Edits to a minibinder against an archaeal DUF5615 domain-containing protein

Target sequence: MLDLKFLLDENIPKSVKNFLEHRGFSAEYVPKGIKDREVVSLAKEKRAILLTRDSDFANSVLYPPHEFFGIVVFCIHPPKPDKIVKALSLLLEEVKDIGGKLFVVEEEGFVVFESTDKK

Starting binder sequence: MRKLRVIIDDGVVRVIGKFNASSAKIIVKVLPKLPVDLEFEVPVDDDDTPEEIERKLKKAIEEALKKQQ

The predicted pose of the binder on its target:
Amino acid sequence: MLDLKFLLDENIPKSVKNFLEHRGFSAEYVPKGIKDREVVSLAKEKRAILLTRDSDFANSVLYPPHEFFGIVVFCIHPPKPDKIVKALSLLLEEVKDIGGKLFVVEEEGFVVFESTDKK
Amino acid sequence: MRKLRVIIDDGVVRVIGKFNASSAKIIVKVLPKLPVDLEFEVPVDDDDTPEEIERKLKKAIEEALKKQQ
Repeated sequence: MLDLKFLLDENIPKSVKNFLEHRGFSAEYVPKGIKDREVVSLAKEKRAILLTRDSDFANSVLYPPHEFFGIVVFCIHPPKPDKIVKALSLLLEEVKDIGGKLFVVEEEGFVVFESTDKK
Repeated sequence: MRKLRVIIDDGVVRVIGKFNASSAKIIVKVLPKLPVDLEFEVPVDDDDTPEEIERKLKKAIEEALKKQQ
């Protein structure tokens, strides 16, 4: 489990970072105030799973999942930290392979989105 | 026109293909006790809005789940 790196968008609660580190994962926030293009570049550079609340990242035409190491978009309203941690915990329990996939996560469940294998 | 492939197995809904899911309204509560895995295709148009693609996906998933009952 030391292979998983998480990159947290600025508005992800700190309890998510704490949860991931307690489980032995690497978890770091993006630099404050960077743009979506820079977030994407950083996730690729660090080979990290991107955690975000910005649904713009759920556009698989703009952000093809196969080019990334995992994209998790939380659509939990209100964004209570305990709900987000619980949803992430269930996702990690249910899914063995996160890389190359997009996960759209609400309080009651999630859907996995995948690119076609190539092209 | 293109096709999105939908797989429902082990209690998880997977959608394979290119589309914009930013509306985040296609999440369907997945029944963990389906007796049979499902796989089917949903045709979508290049001109479809994200909302229309979501509606087509949700309708197709719900119809497939109904046939299991």

Every binding outcome here is computed from predicted structures, and neither structures nor outcomes are measured.

1. The first mutant applies V13Y/R14H/N20Y to the starting design, which serves as the template. Binder Val13 shares a backbone hydrogen bond with target Val112, Arg14 rests on target Val112 and forms a salt bridge with Glu114, and Asn20 touches target Asn59. The mutant ranks far lower and is dropped. It has no reliable bound model. Mostly uncharged histidine would probably give up the salt bridge, although either bulky tyrosine could also contribute.

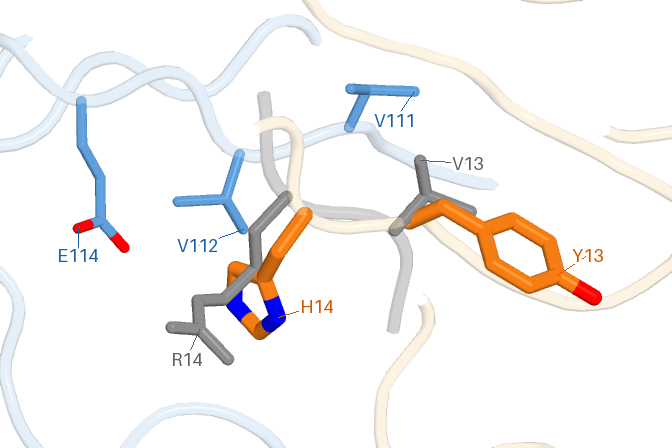
R14H and V13Y are overlaid on the template's pose near target Val111, Val112 and Glu114, with old side chains gray, new ones orange and target residues blue. Each close-up shows one of several predicted models, with close polar atoms joined by dashes; the text goes by what most predictions agree on, which may be fewer bonds.

2. V15P/I16V/F19M edits the binder's second strand and the following loop. Val15 pairs with the backbone of target Val112 and Glu114, Ile16 touches target Glu114 and Thr116, and Phe19 hydrogen-bonds through its backbone to target Ser60. Val15 and Phe19 also meet target Phe113. Predicted binding is greatly reduced, so the template stays. The new contacts are uncertain, but proline lacks an amide hydrogen and plausibly interrupts the strand pairing.

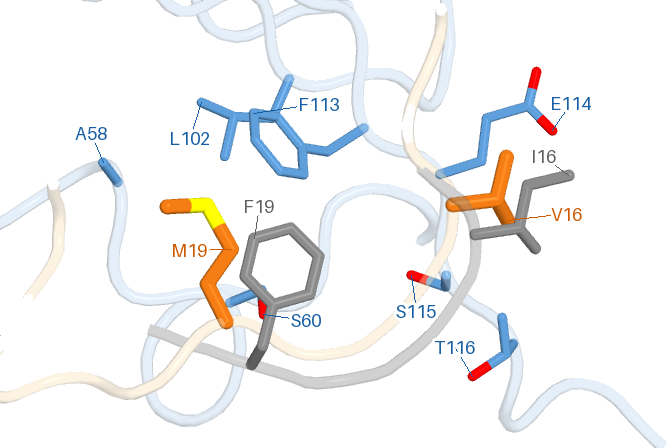
F19M and I16V are shown with target Ser60, Leu102, Phe113 and Glu114.

3. I27F/K29R changes the binder's first helix, where Ile27 lies against target Glu106 and Lys29 forms a salt bridge with target Glu108. The pair is computed to be unfavorable and is not kept. No dependable pose emerges. Since arginine preserves the positive charge, the larger ring at position 27 is the likelier difficulty.

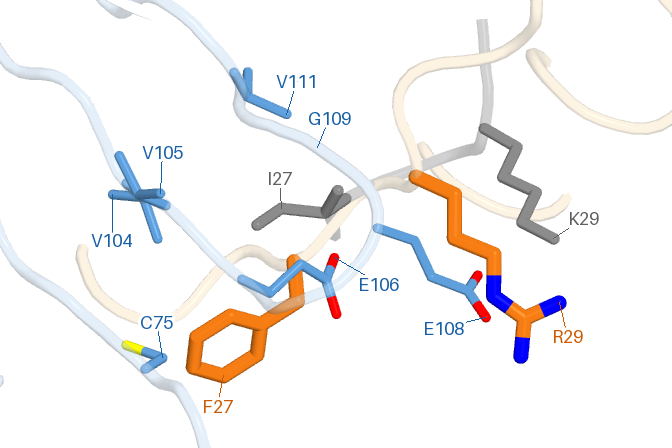
I27F and K29R appear beside target Val104, Glu106, Glu108 and Val111.

4. In I26V/K29R, binder Ile26 starts in contact with target Phe113, and Lys29 with target Glu108. This mutant ranks lower, leaving the template in place. Its position on the target is unresolved. Shortening isoleucine may weaken the hydrophobic contact with the ring, though that effect cannot be separated from the arginine's.

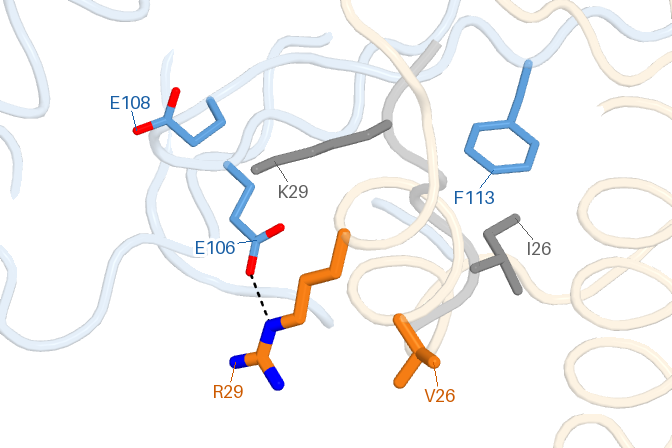
I26V and K29R are drawn with target Glu106, Glu108 and Phe113.

5. I16N/F19Q places amides at binder Ile16, which touches target Glu114 and Thr116, and binder Phe19, which meets target Ser60 and Phe113. The combination is computed to be strongly unfavorable and is discarded. The model cannot place it with confidence. Polar side chains are presumably poor substitutes for the nonpolar surface that these positions bring to the target.

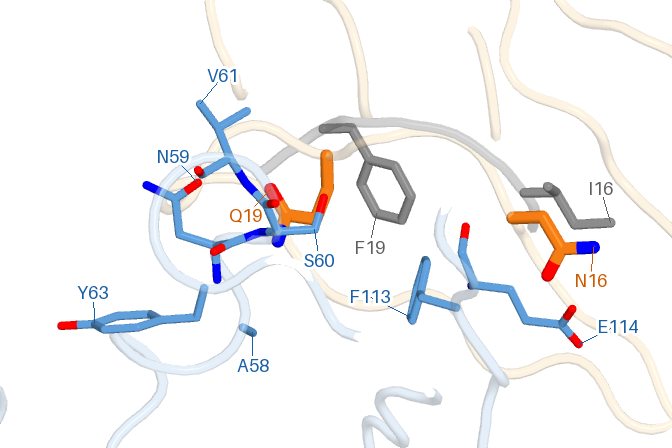
F19Q and I16N are superimposed on the template's pose near target Ser60, Phe113 and Glu114.

6. V15R/F19L alters binder Val15 and Phe19, both neighbors of target Phe113. Predicted binding is sharply reduced, and the template is retained. No trustworthy contacts can be read from the model. A long, charged arginine may fit badly beside the target's ring, and leucine may fail to fill the space phenylalanine occupies.

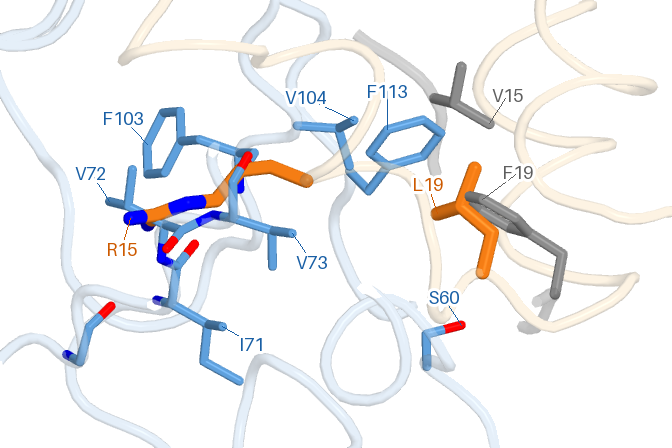
F19L and V15R are laid over the template's pose with target Ser60, Val104 and Phe113.

7. Next comes V13E/A21N/K29V. Binder Val13 pairs with the backbone of target Val112, Ala21 bonds to the backbone of target Ala58 and touches Phe113, and Lys29 makes its salt bridge to target Glu108. The mutant ranks far lower and is set aside, with no settled pose. Adding an acid while removing a lysine may be costly near the target's glutamates, and asparagine may crowd position 21.

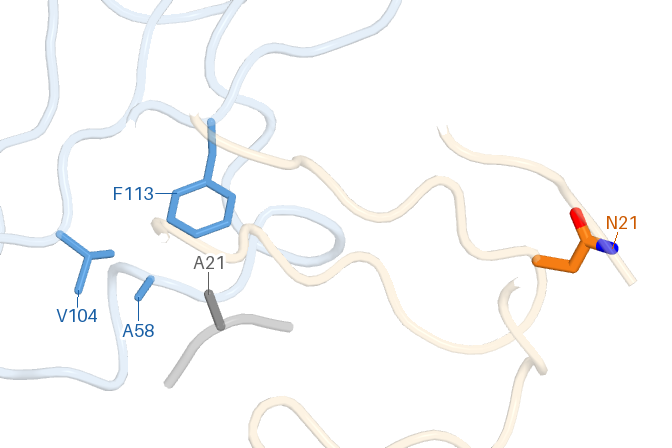
A21N is overlaid on the template's pose beside target Ala58, Val104 and Phe113.

8. G17N/S22H replaces binder Gly17, which pairs with the backbone of target Glu114, and Ser22, which has a backbone hydrogen bond to target Ser55. Predicted binding is reduced, and neither edit is kept. The bound arrangement is uncertain. The loop may need glycine's flexibility as it leaves the strand, or histidine may be too large near the start of the helix.

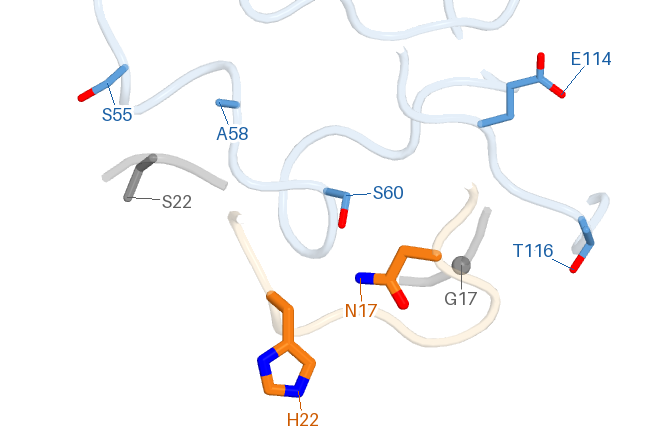
G17N and S22H are shown with target Ser55, Ala58 and Glu114.

9. A21S/A24K changes two alanines in the binder's first helix. Ala21 contacts target Ala58 and Phe113, while Ala24 sits against target Cys75. The edits are computed to be unfavorable, so the template stands. Without a reliable pose, a tentative explanation is that a hydroxyl and a long charged chain suit this largely nonpolar patch poorly.

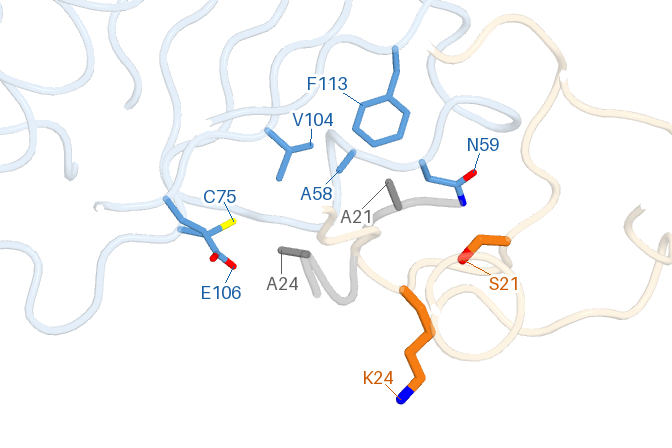
A21S and A24K are placed on the template's pose near target Ala58, Cys75 and Phe113.

10. V15A/V28S trims two binder valines. Val15 pairs with target Val112 and Glu114 and touches Phe113, whereas Val28, in the first helix, only grazes target Val111. Predicted binding is greatly improved, and this mutant becomes the template. Ala15 keeps the same partners, and Ser28 settles against target Val104 and Val111. The binder shifts, so that its Phe19 also reaches target Ala58, Asn59 and Pro65, while its Val12, Arg14 and Asn20 draw back from target Phe110, Val112 and Asn59, respectively. Smaller side chains may let the binder seat more snugly, but neither edit is tested alone.

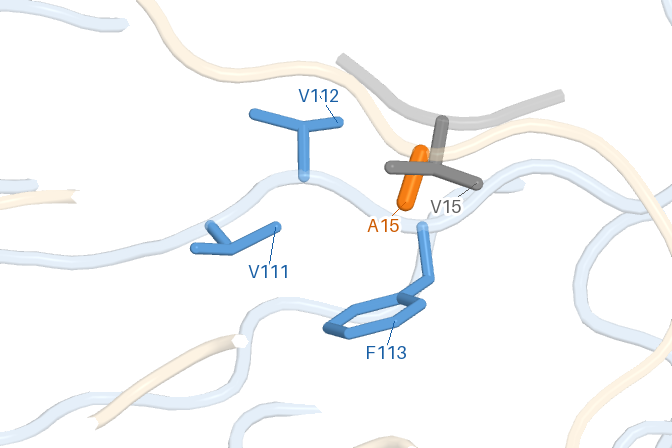
V15A is drawn beside target Val111, Val112 and Phe113.

11. G17K/N20D puts charges into the binder loop. Gly17 has a backbone bond to target Glu114, and Asn20 lightly brushes target Ala58 and Asn59. Against the new template the mutant ranks far lower and is dropped. It has no convincing pose. As in mutant 8, losing glycine may strain the loop, although a second edit accompanies that loss both times.

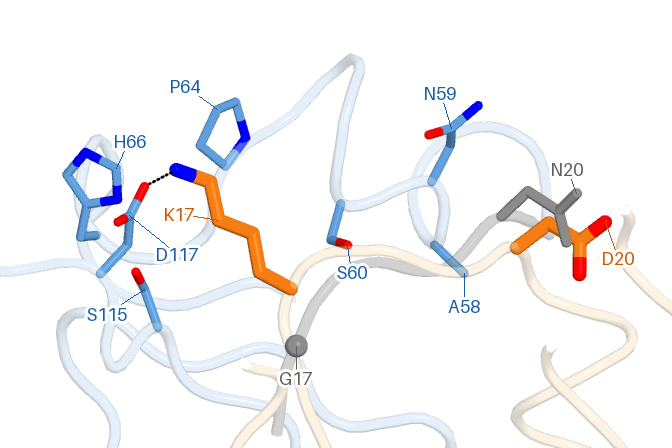
G17K and N20D appear with target Ala58, Asn59, Ser60 and Ser115.

12. V13I/A21P/P32L spans the binder's second strand and first helix. Val13 touches target Val111 and pairs with Val112, Ala21 bonds to the backbone of target Ala58, and Pro32 rests on target Gly109 and Val111. The set is computed to be favorable and is carried forward. Ile13 keeps the strand contacts, Pro21 trades the hydrogen bond for packing against target Ser55, Asp56, Ala58 and Asn59, and Leu32 extends to target Glu106 and Phe110. Binder Ile27 loses target Val111, and binder Lys33 loses target Glu108. Broader packing at both ends of the helix probably outweighs the losses, and proline often suits a helix's first turn.

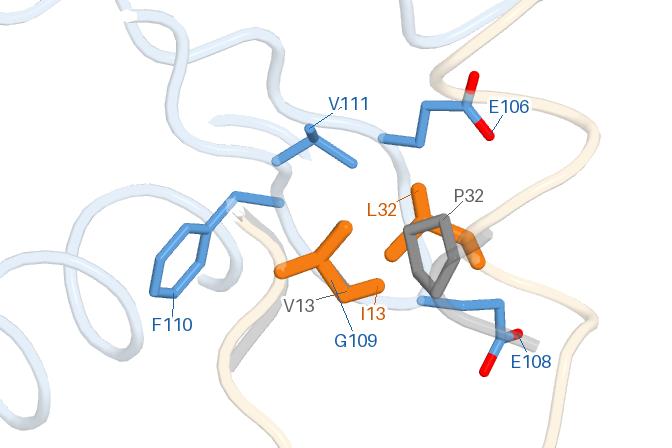
P32L and V13I are shown with target Glu106, Gly109, Phe110 and Val111.

13. K29R/L34V edits binder Lys29, now only skimming target Glu106, and Leu34, a loop residue with no consistent target contact. The mutant ranks higher and takes over as the template. Arg29 remains marginal and Val34 makes no stable contact, but binder Lys18 now meets target Val61 and binder Leu31 meets target Val111. The edited residues' own contacts do not explain the gain. Arginine is tolerated here, which hints that its partners were responsible in mutants 3 and 4, albeit on a different template.

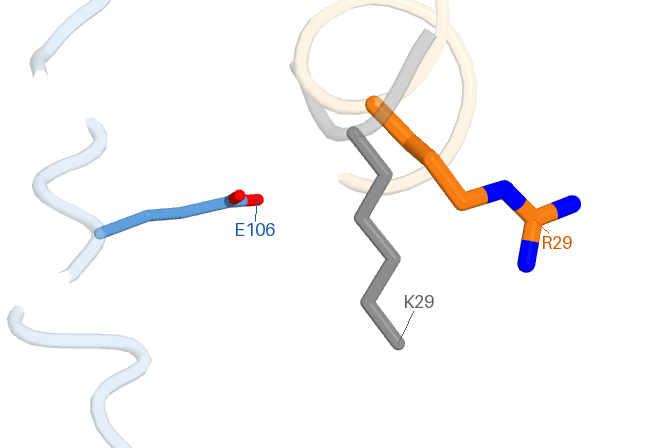
K29R is drawn next to target Glu106.

14. In A15R/F19L/N20M, binder Ala15 starts against target Phe113, and Asn20 has only faint contact with target Ala58 and Asn59. Binder Phe19 nestles among target Ala58, Asn59, Ser60, Pro65, Leu102 and Phe113. Predicted binding is greatly reduced, so the edits are discarded. No credible complex is modelled. The result echoes mutant 6, again suggesting trouble from arginine at position 15, the missing ring at 19, or both.

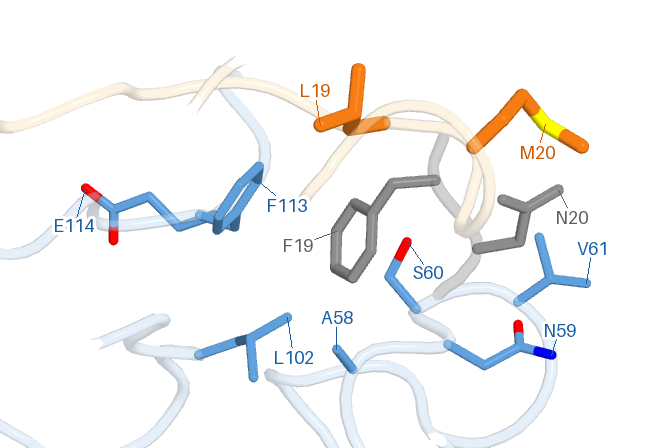
F19L and N20M appear among target Ala58, Asn59, Ser60, Leu102 and Phe113.

15. A15V/K18D restores valine at binder position 15, beside target Phe113, and reverses the charge of binder Lys18, which leans on target Val61. This mutant ranks lower and is not adopted. Val15 preserves the strand pairing, but Asp18 leaves target Val61 and only grazes target Ser60, Ser115 and Thr116. Binder Leu31 also loses target Val111. Short aspartate probably cannot supply the packing of lysine's long hydrocarbon stem.

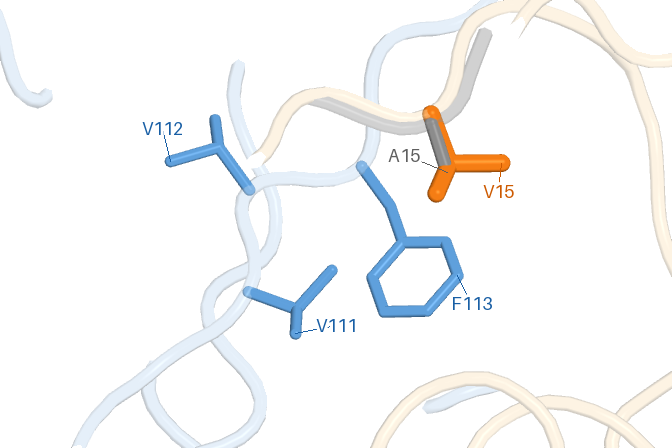
A15V is shown against target Val111, Val112 and Phe113.

16. A15V/K67R combines the same edit beside target Phe113 with one at binder Lys67, a second-helix residue without lasting target contact. Predicted binding is essentially unchanged, and the template stays. Val15 retains alanine's partners, while binder Leu31 again loses target Val111. Valine thus seems acceptable, which points toward K18D in mutant 15 and suggests that V28S may matter more in mutant 10.

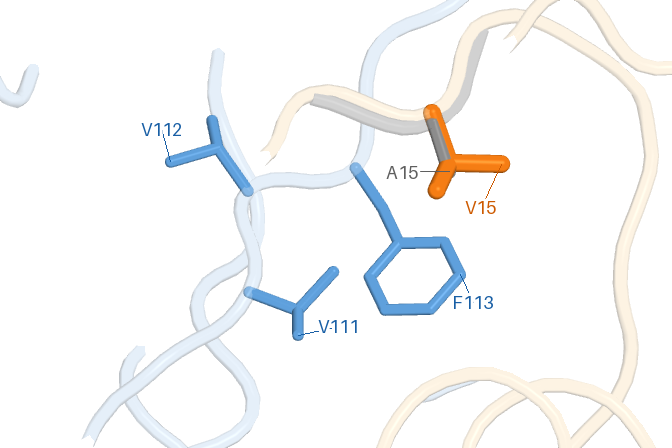
Target Val111, Val112 and Phe113 are drawn around A15V.

17. I13V/A15K changes the binder's pairing strand, where Ile13 contacts target Val111 and Val112, and Ala15 bonds to target Val112 and Glu114 beside Phe113. The pair is computed to be highly unfavorable and is dropped. Its pose cannot be trusted. Since earlier templates carry Val13, lysine is the likelier cause, fitting the idea that position 15 cannot accommodate a long charged chain.

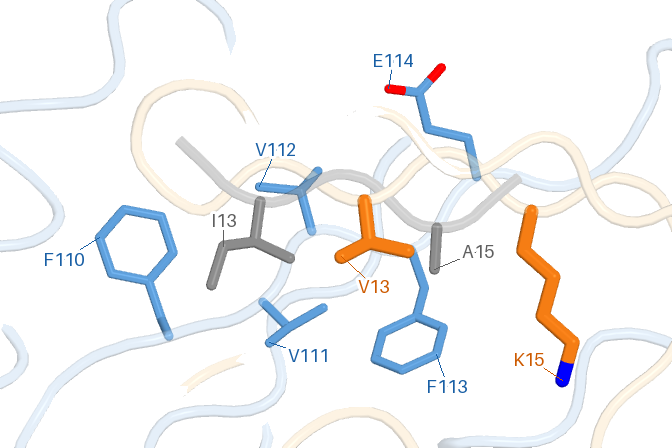
A15K and I13V are overlaid on the template's pose along target Phe110 through Glu114.

18. V12R/A15V edits binder Val12, in glancing contact with target Val112, and Ala15, which lies against target Phe113. The mutant ranks about level with the template, which is retained. Arg12 finds no persistent partner, Val15 keeps the strand contacts, and binder Leu31 once more loses target Val111. Position 12 appears peripheral in this pose, and valine again seems tolerated at 15.

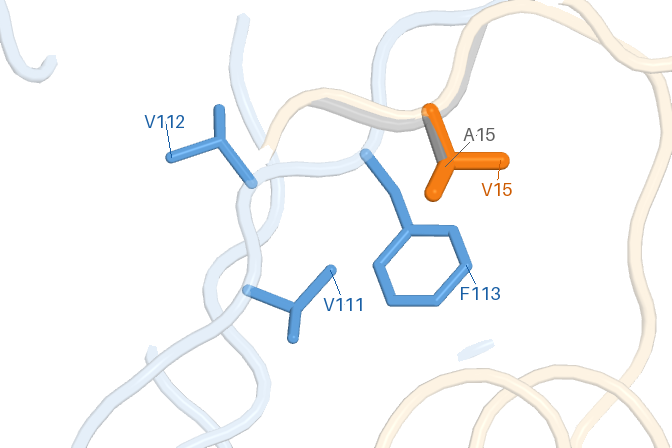
A15V appears alongside target Val111, Val112 and Phe113.

The best design is mutant 13, which carries V13I/V15A/A21P/V28S/K29R/P32L/L34V. It ranks far higher than the starting design, and its interface is predicted with confidence.

Final binder sequence: MRKLRVIIDDGVIRAIGKFNPSSAKIISRVLLKVPVDLEFEVPVDDDDTPEEIERKLKKAIEEALKKQQ

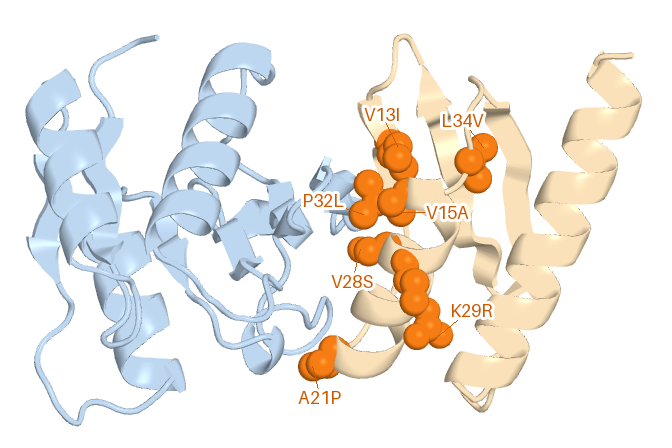
The whole final complex is shown with the target pale blue, the binder pale orange and the side chains that differ from the start as orange spheres.

The predictions favor a binder that pairs a strand with the backbone of target Val112 and Glu114, using binder positions 13, 15 and 17. They favor isoleucine or valine at 13, a small nonpolar residue such as alanine or valine at 15, and glycine at 17. Alongside these, binder Arg14 forms a salt bridge with target Glu114, and Ile16 lies against the same residue. In the binder's loop, the preferred residues are an aromatic Phe19, reaching target Pro65, Leu102 and Phe113 while its backbone bonds to Ser60, and a long Lys18 against target Val61.

In the binder's first helix, the favored combination has Pro21 against target Ser55, Asp56, Ala58 and Asn59, and nonpolar Ala24 and Ile27 over target Phe113. A small Ser28 faces target Val104 and Val111, and a hydrophobic Leu32 covers target Gly109 through Val111. Because the edits come in groups, individual preferences remain inferences.

The predictions argue against proline, arginine or lysine at binder position 15, against replacing Gly17 or Phe19, and against aspartate at 18. More tentatively, they disfavor polar residues at 21 and added bulk at 24 or 27.